# A nanobody against a Pontibacter helix-turn-helix protein

The starting nanobody meets its target, a helix-turn-helix protein from Pontibacter, with its three CDR loops and some framework.

Target sequence: MIFVIVSSCSVVKQREELLKALGIKIKEARIAKGLSHVQLASEADIAVSQVWRIETGKVNVTVVTLYAIADALDVSIYELLDSSRRGI

Starting design: QVQLQESGGGLVQAGGSLRLSCAASRSLSSRFDMNWYRQPPGMQRELVATIDGDDDPDYADSVKGRFTISRDRARNTVYLQMNSLKPEDTGVYYCNAERVSGGGRPLASYWGQGTQVTVSS

Predicted structure:
């Protein structure tokens, strides 16, 4: 049994990959629903620039904001988090 | 209570470059994002580029690699360098300053009056 549990660089990489995977799922769902960044931002009551940052994995989205996005996209949070659950 | 003034628009041939400026009437806190929007003829306004309080930029896919947003805090000015311009970049470009909460909710939003950019083929 071997793992790199105490490496802070490894944990940072896993978080970045998680946030990027989540952002991709959100972008795909938004496009599938035919919504622009402006429309999703309005529906979720968040800034348009924040939608961009979430979709590109540049922000650690809050649970409340993620719930608002999922509701605006008419998808479950499970659908958005499914491919991003790995690691932690 | 914040006034934004854009400048630098004009007519340019396809493949050319322009640099837009957005001067703010006072310095803004690090909680303000500075944004460039554009409104193409007959279309809705769309976000083009953003720079946050930590000077981290982001761009629309259609302009990535061609446009660069930057900020000069000493002059209270944000720039949009637009290279390799295409006719589809034509529109009115607006500067926007927006303060957001920790959860991403917009709390204050200020707009400039816009500057026309026309790219001829």
């Amino acid at each position: 049994m071997i793992f790199v549990i105490v490496s802070s660089c490894s944990v940072v990489k896993q978080r970045e990959e998680l946030l990027k995977a989540l952002g991709i799922k959100i972008k795909e769902a938004r496009i599938a629903k035919g919504l622009s960044h402006v429309q999703l931002a309005s529906e979720a009551d968040i800034a348009v620039s924040q939608v961009w940052r979430i979709e590109t994995g540049k922000v650690n989205v809050t649970v409340v904001t993620l719930y608002a996005i999922a509701d605006a996209l008419d998808v479950s949070i499970y659908e958005l988090l499914d491919s991003s659950r790995r690691g932690i | 209570q914040v006034q934004l003034q854009e400048s630098g628009g004009g007519l340019v041939q396809a493949g050319g470059s322009l640099r837009l400026s957005c001067a703010a009437s006072r310095s803004l806190s690090s909680r303000f994002d500075m944004n460039w929007y554009r409104q193409p003829p007959g279309m809705q306004r769309e976000l083009v580029a953003t720079i946050d309080g930590d000077d981290d930029p982001d761009y629309a896919d259609s302009v990535k690699g061609r446009f660069t947003i930057s900020r000069d805090r000493a002059r209270n000015t944000v720039y949009l360098q637009m290279n390799s311009l295409k006719p589809e970049d034509t529109g009115v470009y607006y500067c926007n300053a927006e303060r957001v909460s920790g959860g991403g909710r917009p709390l204050a939003s200020y707009w400039g009056q816009g500057t026309q950019v026309t790219v001829s083929s």

Numbering is sequential along each chain, not by an antibody scheme. Binder L47, T50, D58 and A60 gather around target W52. Binder D33 and D52 form salt bridges with target R53, while CDR3 runs along target D45, I46 and A47. Every structure and outcome here is a model's prediction, not a laboratory measurement.

Each trial mutates the reference, the best design so far, and is compared with it.

## CDR2 and the helix bearing target W52

Trial 1 is T50D+R105L. Binder T50 rests against target S49 and W52 and hydrogen-bonds to R53; binder R105 pairs with target D45. The variant is predicted to be affinity-lowering. No reliable placement emerges, so burying a charge and removing a salt bridge are only candidate causes.

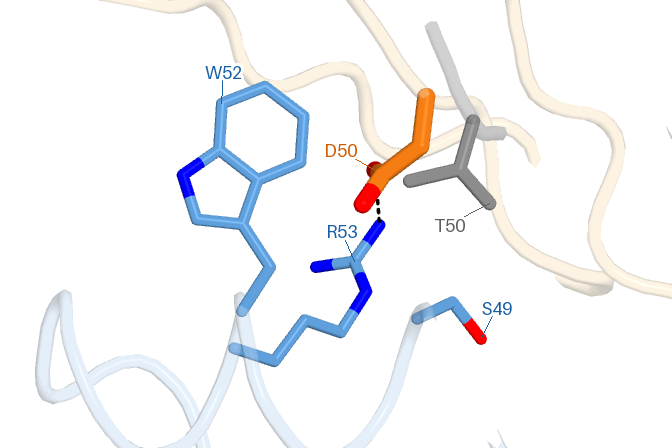
T50D beside target S49, W52 and R53, with the old side chain gray, the new one orange and target residues blue. Only one of the repeated predictions is pictured each time, with dashes for its possible hydrogen bonds; the text follows the consensus of the predictions, so the two can differ.

Trial 2 is D56S+D58N. Binder D56 forms a salt bridge with target K58, and binder D58 lies against target W52. Predicted binding stays about level. N58 keeps that contact, S56 makes no lasting one, and binder D52 loses its salt bridge. Binder V100 reaches target A47, perhaps compensating.

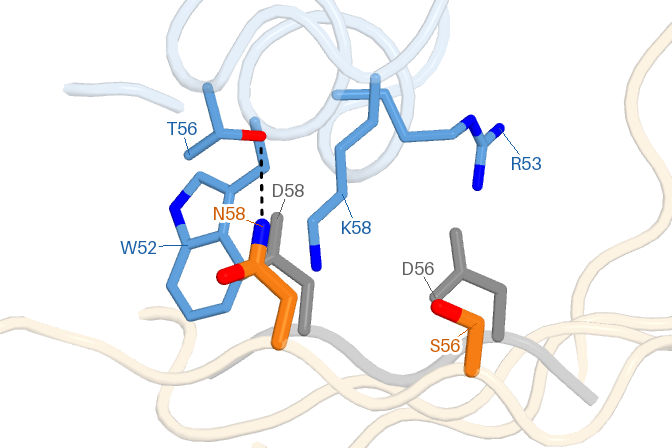
D58N and D56S with target W52, R53, T56 and K58.

Trial 3 is D52W+E98D. Binder D52 touches and ion-pairs with target R53; binder E98 grazes target A47 and V48. The mutations leave predicted binding essentially unchanged. The new tryptophan only brushes R53 and D98 has no persistent partner, suggesting that this salt bridge is dispensable.

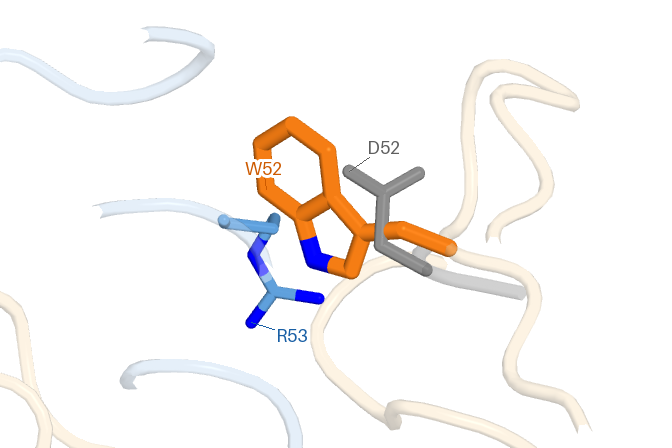
D52W with target R53.

## The outer contacts, at target T65 and K58

Trial 4 is Y59V+G103R. Binder Y59 skims target W52, and the backbone of binder G103 hydrogen-bonds to target T65. The complex is likely no tighter or looser than the reference. Both contacts persist, as is plausible when one is marginal and the other needs no side chain.

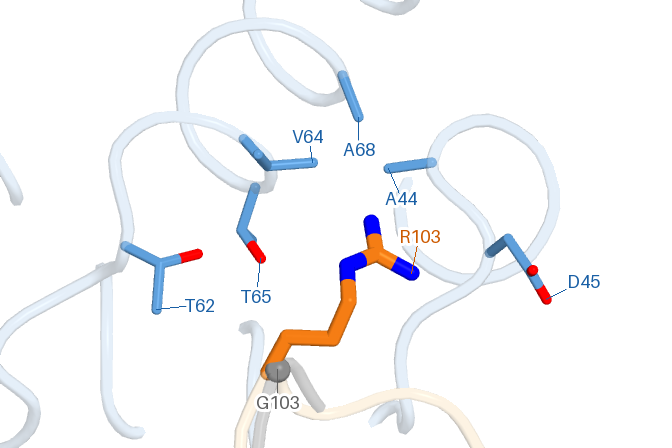
G103R with target A44, D45, T62, V64, T65 and A68.

Trial 5 is N35H+D56Q. Binder N35 lightly touches target S49, while binder D56 pairs with target K58. The variant is modelled as affinity-lowering, and its placement is uncertain. Since serine was tolerated at 56, the bulkier histidine is a suspect, though neither mutation is isolated.

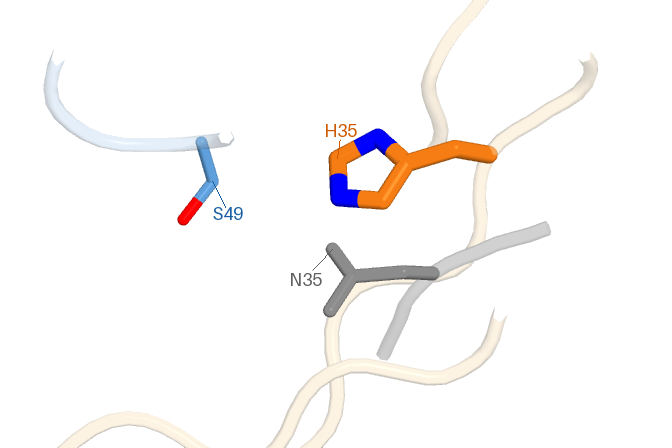
N35H with target S49.

Trial 6 is D56A+Y59N, altering the binder's partner for target K58 and its glancing contact with target W52. Expected binding holds roughly level. N59 still skims W52 and A56 has no stable contact. Binder D52 loses its salt bridge and P57 its backbone bond, while V100 gains target A47. These polar links again appear expendable.

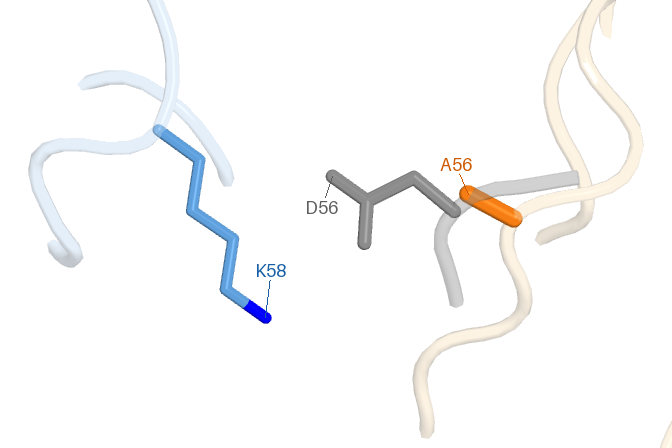
D56A with target K58.

Trial 7 is G103V+R105Y, at the binder residues that bond to target T65 and D45, respectively. The pair weakens predicted binding. No dependable arrangement is found, but position 103 has already accepted a large side chain, so losing R105 is the likelier cause.

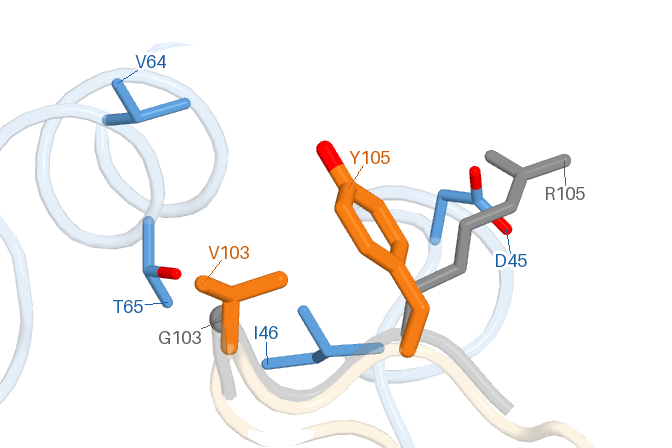
G103V and R105Y with target D45, I46, V64 and T65.

## The surface around target W52 and R53

Trial 8 is D58L, at a binder aspartate lying against target W52. The complex is likely tighter than the reference. Leucine touches target W52, R53 and K58, although binder D56 and P57 lose their bonds to K58. A nonpolar side chain probably suits the indole ring and the aliphatic stems of arginine and lysine, and costs less to desolvate. This variant becomes the reference.

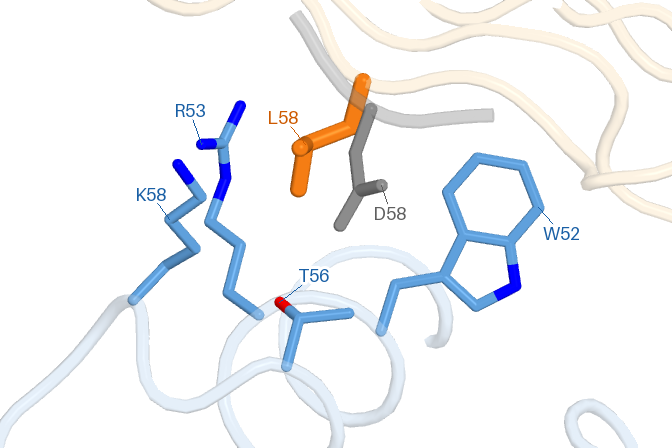
D58L with target W52, R53, T56 and K58.

Trial 9 is T50L+G103I. Binder T50 sits against target S49 and W52, and binder G103 bonds to target T65. The variant is predicted to be affinity-preserving. L50 adds contact with target R53 to no evident benefit, and I103 keeps the backbone bond. Both sites seem to have room for larger nonpolar groups.

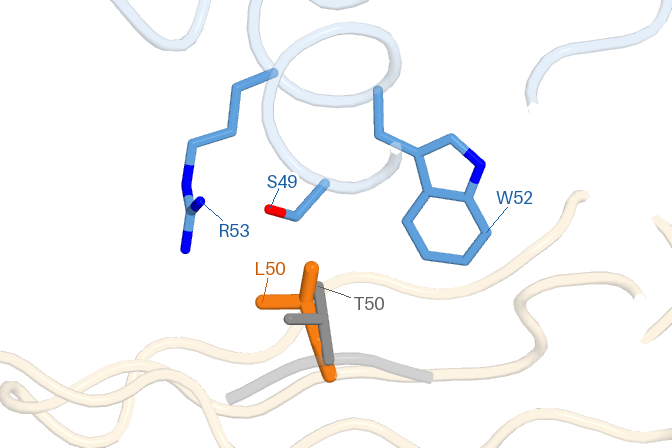
T50L with target S49, W52 and R53.

Trial 10 is D56R+G103R. Binder D56 now holds target R53 by a backbone hydrogen bond and a salt bridge; binder G103 still bonds to target T65. Predicted binding drops. R103 keeps its bond and adds a salt bridge to target D45, but R56 finds no lasting partner. As G103R was tolerated earlier, repulsion between R56 and target R53 and K58 is a plausible cause.

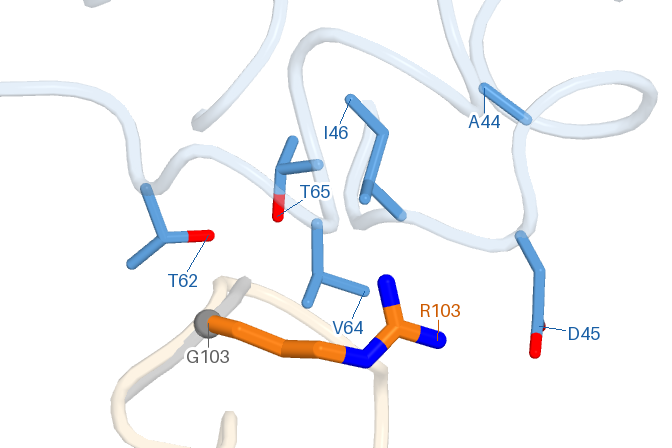
G103R with target A44, D45, I46, T62, V64 and T65.

## CDR3 and the target stretch from D45 to Q50

Trial 11 is D33F+P106G. Binder D33 hydrogen-bonds to target S49, and binder P106 leans on target I46. The pair sharply weakens predicted binding. F33 lies against target Q50, G106 only grazes target D45, I46 and A47, and binder E98 now bonds to S49. A lost polar anchor, a floppier loop, or both could be responsible.

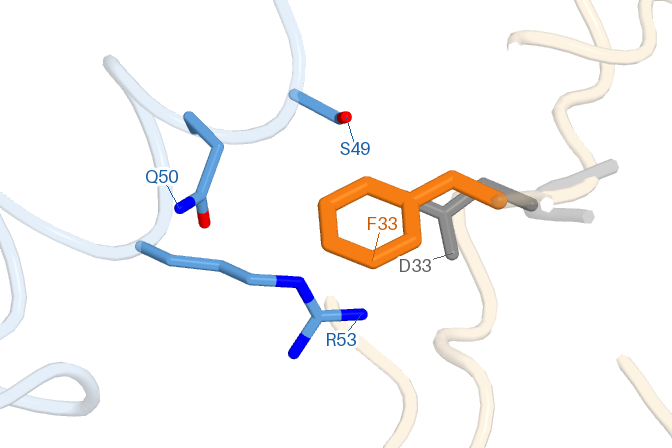
D33F with target S49, Q50 and R53.

Trial 12 is G104S+P106A. Binder G104 makes a backbone-to-backbone hydrogen bond with target A47, and binder P106 touches target I46. The complex is expected to be tighter than the reference. S104 retains that bond, nestles against target I46 and Q50, and hydrogen-bonds to Q50; A106 meets A47. Binder D33 gains contacts with target S49 and Q50, and binder D56 regains target K58. The hydroxyl may extend the polar network while alanine lets the loop settle, but their contributions cannot be separated. Both mutations enter the reference.

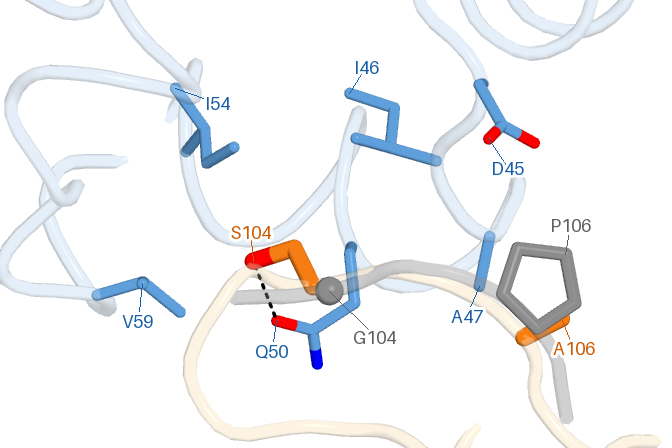
G104S and P106A with target D45, I46, A47, Q50, I54 and V59.

Trial 13 is R105S, shortening a binder arginine that rests against target D45. The variant is modelled as strongly affinity-lowering. Serine still touches D45 and binder L58 picks up target K58, but binder S104 loses its contacts with target I46, A47 and Q50. Arginine therefore seems to hold the neighboring loop in place, consistent with both earlier variants that replaced it.

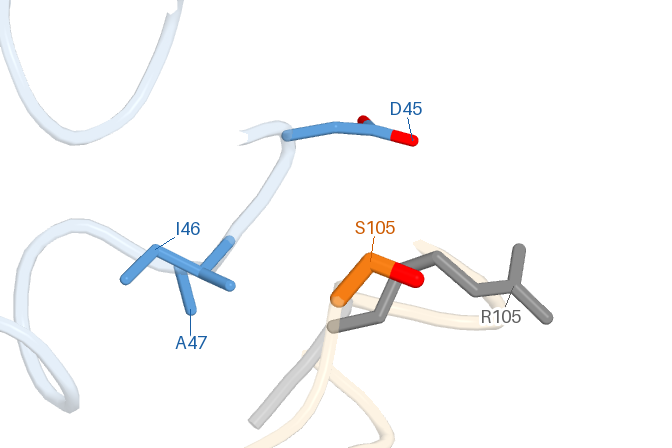
R105S with target D45, I46 and A47.

## The central helix and adjoining loops

Trial 14 is I51V+L58H. Binder I51 brushes target R53, while binder L58 covers target W52 and R53. Predicted binding falls steeply. The binder cannot be placed with confidence; a polar ring may suit this patch poorly, though I51V could contribute.

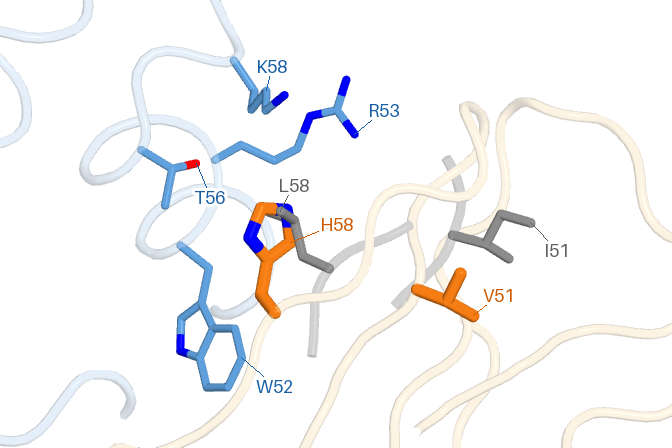
L58H and I51V with target W52, R53, T56 and K58.

Trial 15 is D33Q+N35Y. Binder D33 hydrogen-bonds to target S49 and Q50, and binder N35 skims S49. The pair greatly weakens predicted binding, leaving no trustworthy geometry. Both side chains grow, so crowding is possible, as in the earlier variants at these positions.

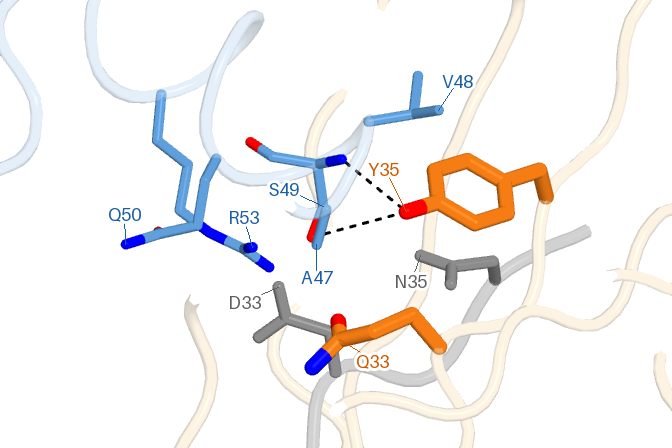
D33Q and N35Y with target A47, V48, S49, Q50 and R53.

Trial 16 is L58Q, at the binder leucine against target W52 and R53. The complex is likely far looser than the reference. Glutamine keeps both contacts and hydrogen-bonds to target T56, while binder D33 sits less closely against target S49 and binder A106 leaves target A47. The new bond apparently cannot replace nonpolar burial.

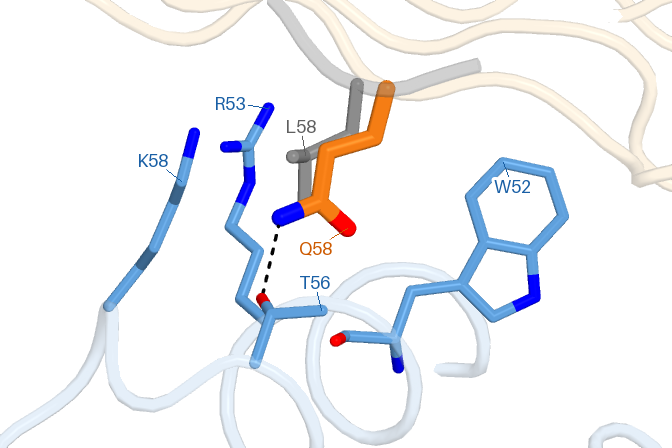
L58Q with target W52, R53, T56 and K58.

Trial 17 is M34L+G102S. Binder M34 has no consistent target contact, and binder G102 grazes target T62. The variant is predicted to be affinity-enhancing and becomes the reference. L34 and S102 make no new contacts, and binder A106 loses target A47. The contacts do not explain the gain; better internal packing or a stiffer loop is conjecture.

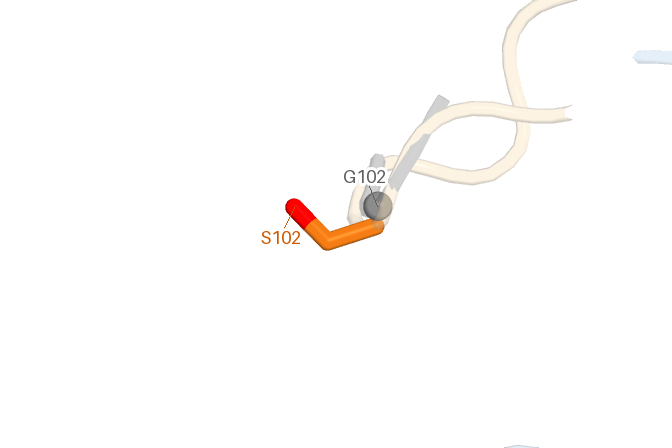
G102S, with no target residue close enough to be drawn.

## The whole interface

The best design carries M34L+D58L+G102S+G104S+P106A. Its interface is modelled with confidence, and its predicted binding far exceeds that of the start.

Final design: QVQLQESGGGLVQAGGSLRLSCAASRSLSSRFDLNWYRQPPGMQRELVATIDGDDDPLYADSVKGRFTISRDRARNTVYLQMNSLKPEDTGVYYCNAERVSSGSRALASYWGQGTQVTVSS

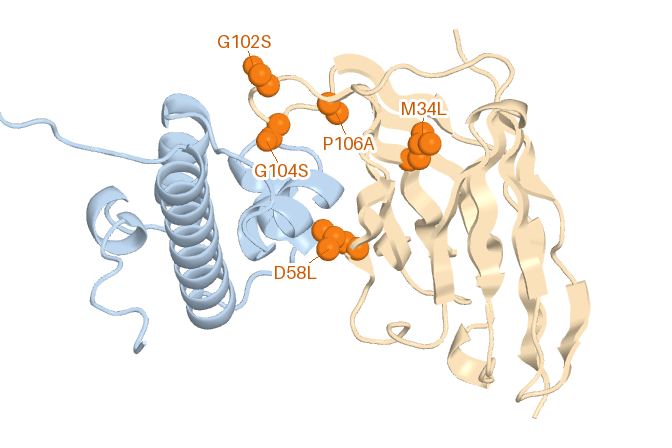
The final complex, with the target pale blue, the binder pale orange and side chains that differ from the start as orange spheres.

The predictions favor nonpolar cover for target W52 and R53, chiefly leucine at binder position 58, alongside L47, A60 and threonine or leucine at 50. They favor binder R105 against target D45, and S104, introduced with A106, bonding to target A47 and Q50. Binder D33 suits target S49 and Q50. L34 and S102 are favored as a pair, for unclear reasons.

Binder position 103 bonds through its backbone and tolerates varied side chains, while the salt bridges from D52 and D56 appeared optional in the starting design. The predictions argue against polar replacements for L58 and against losing R105. Less certainly, because these mutations came in pairs, they disfavor larger residues at 33 and 35, aspartate at 50, arginine at 56 and glycine at 106.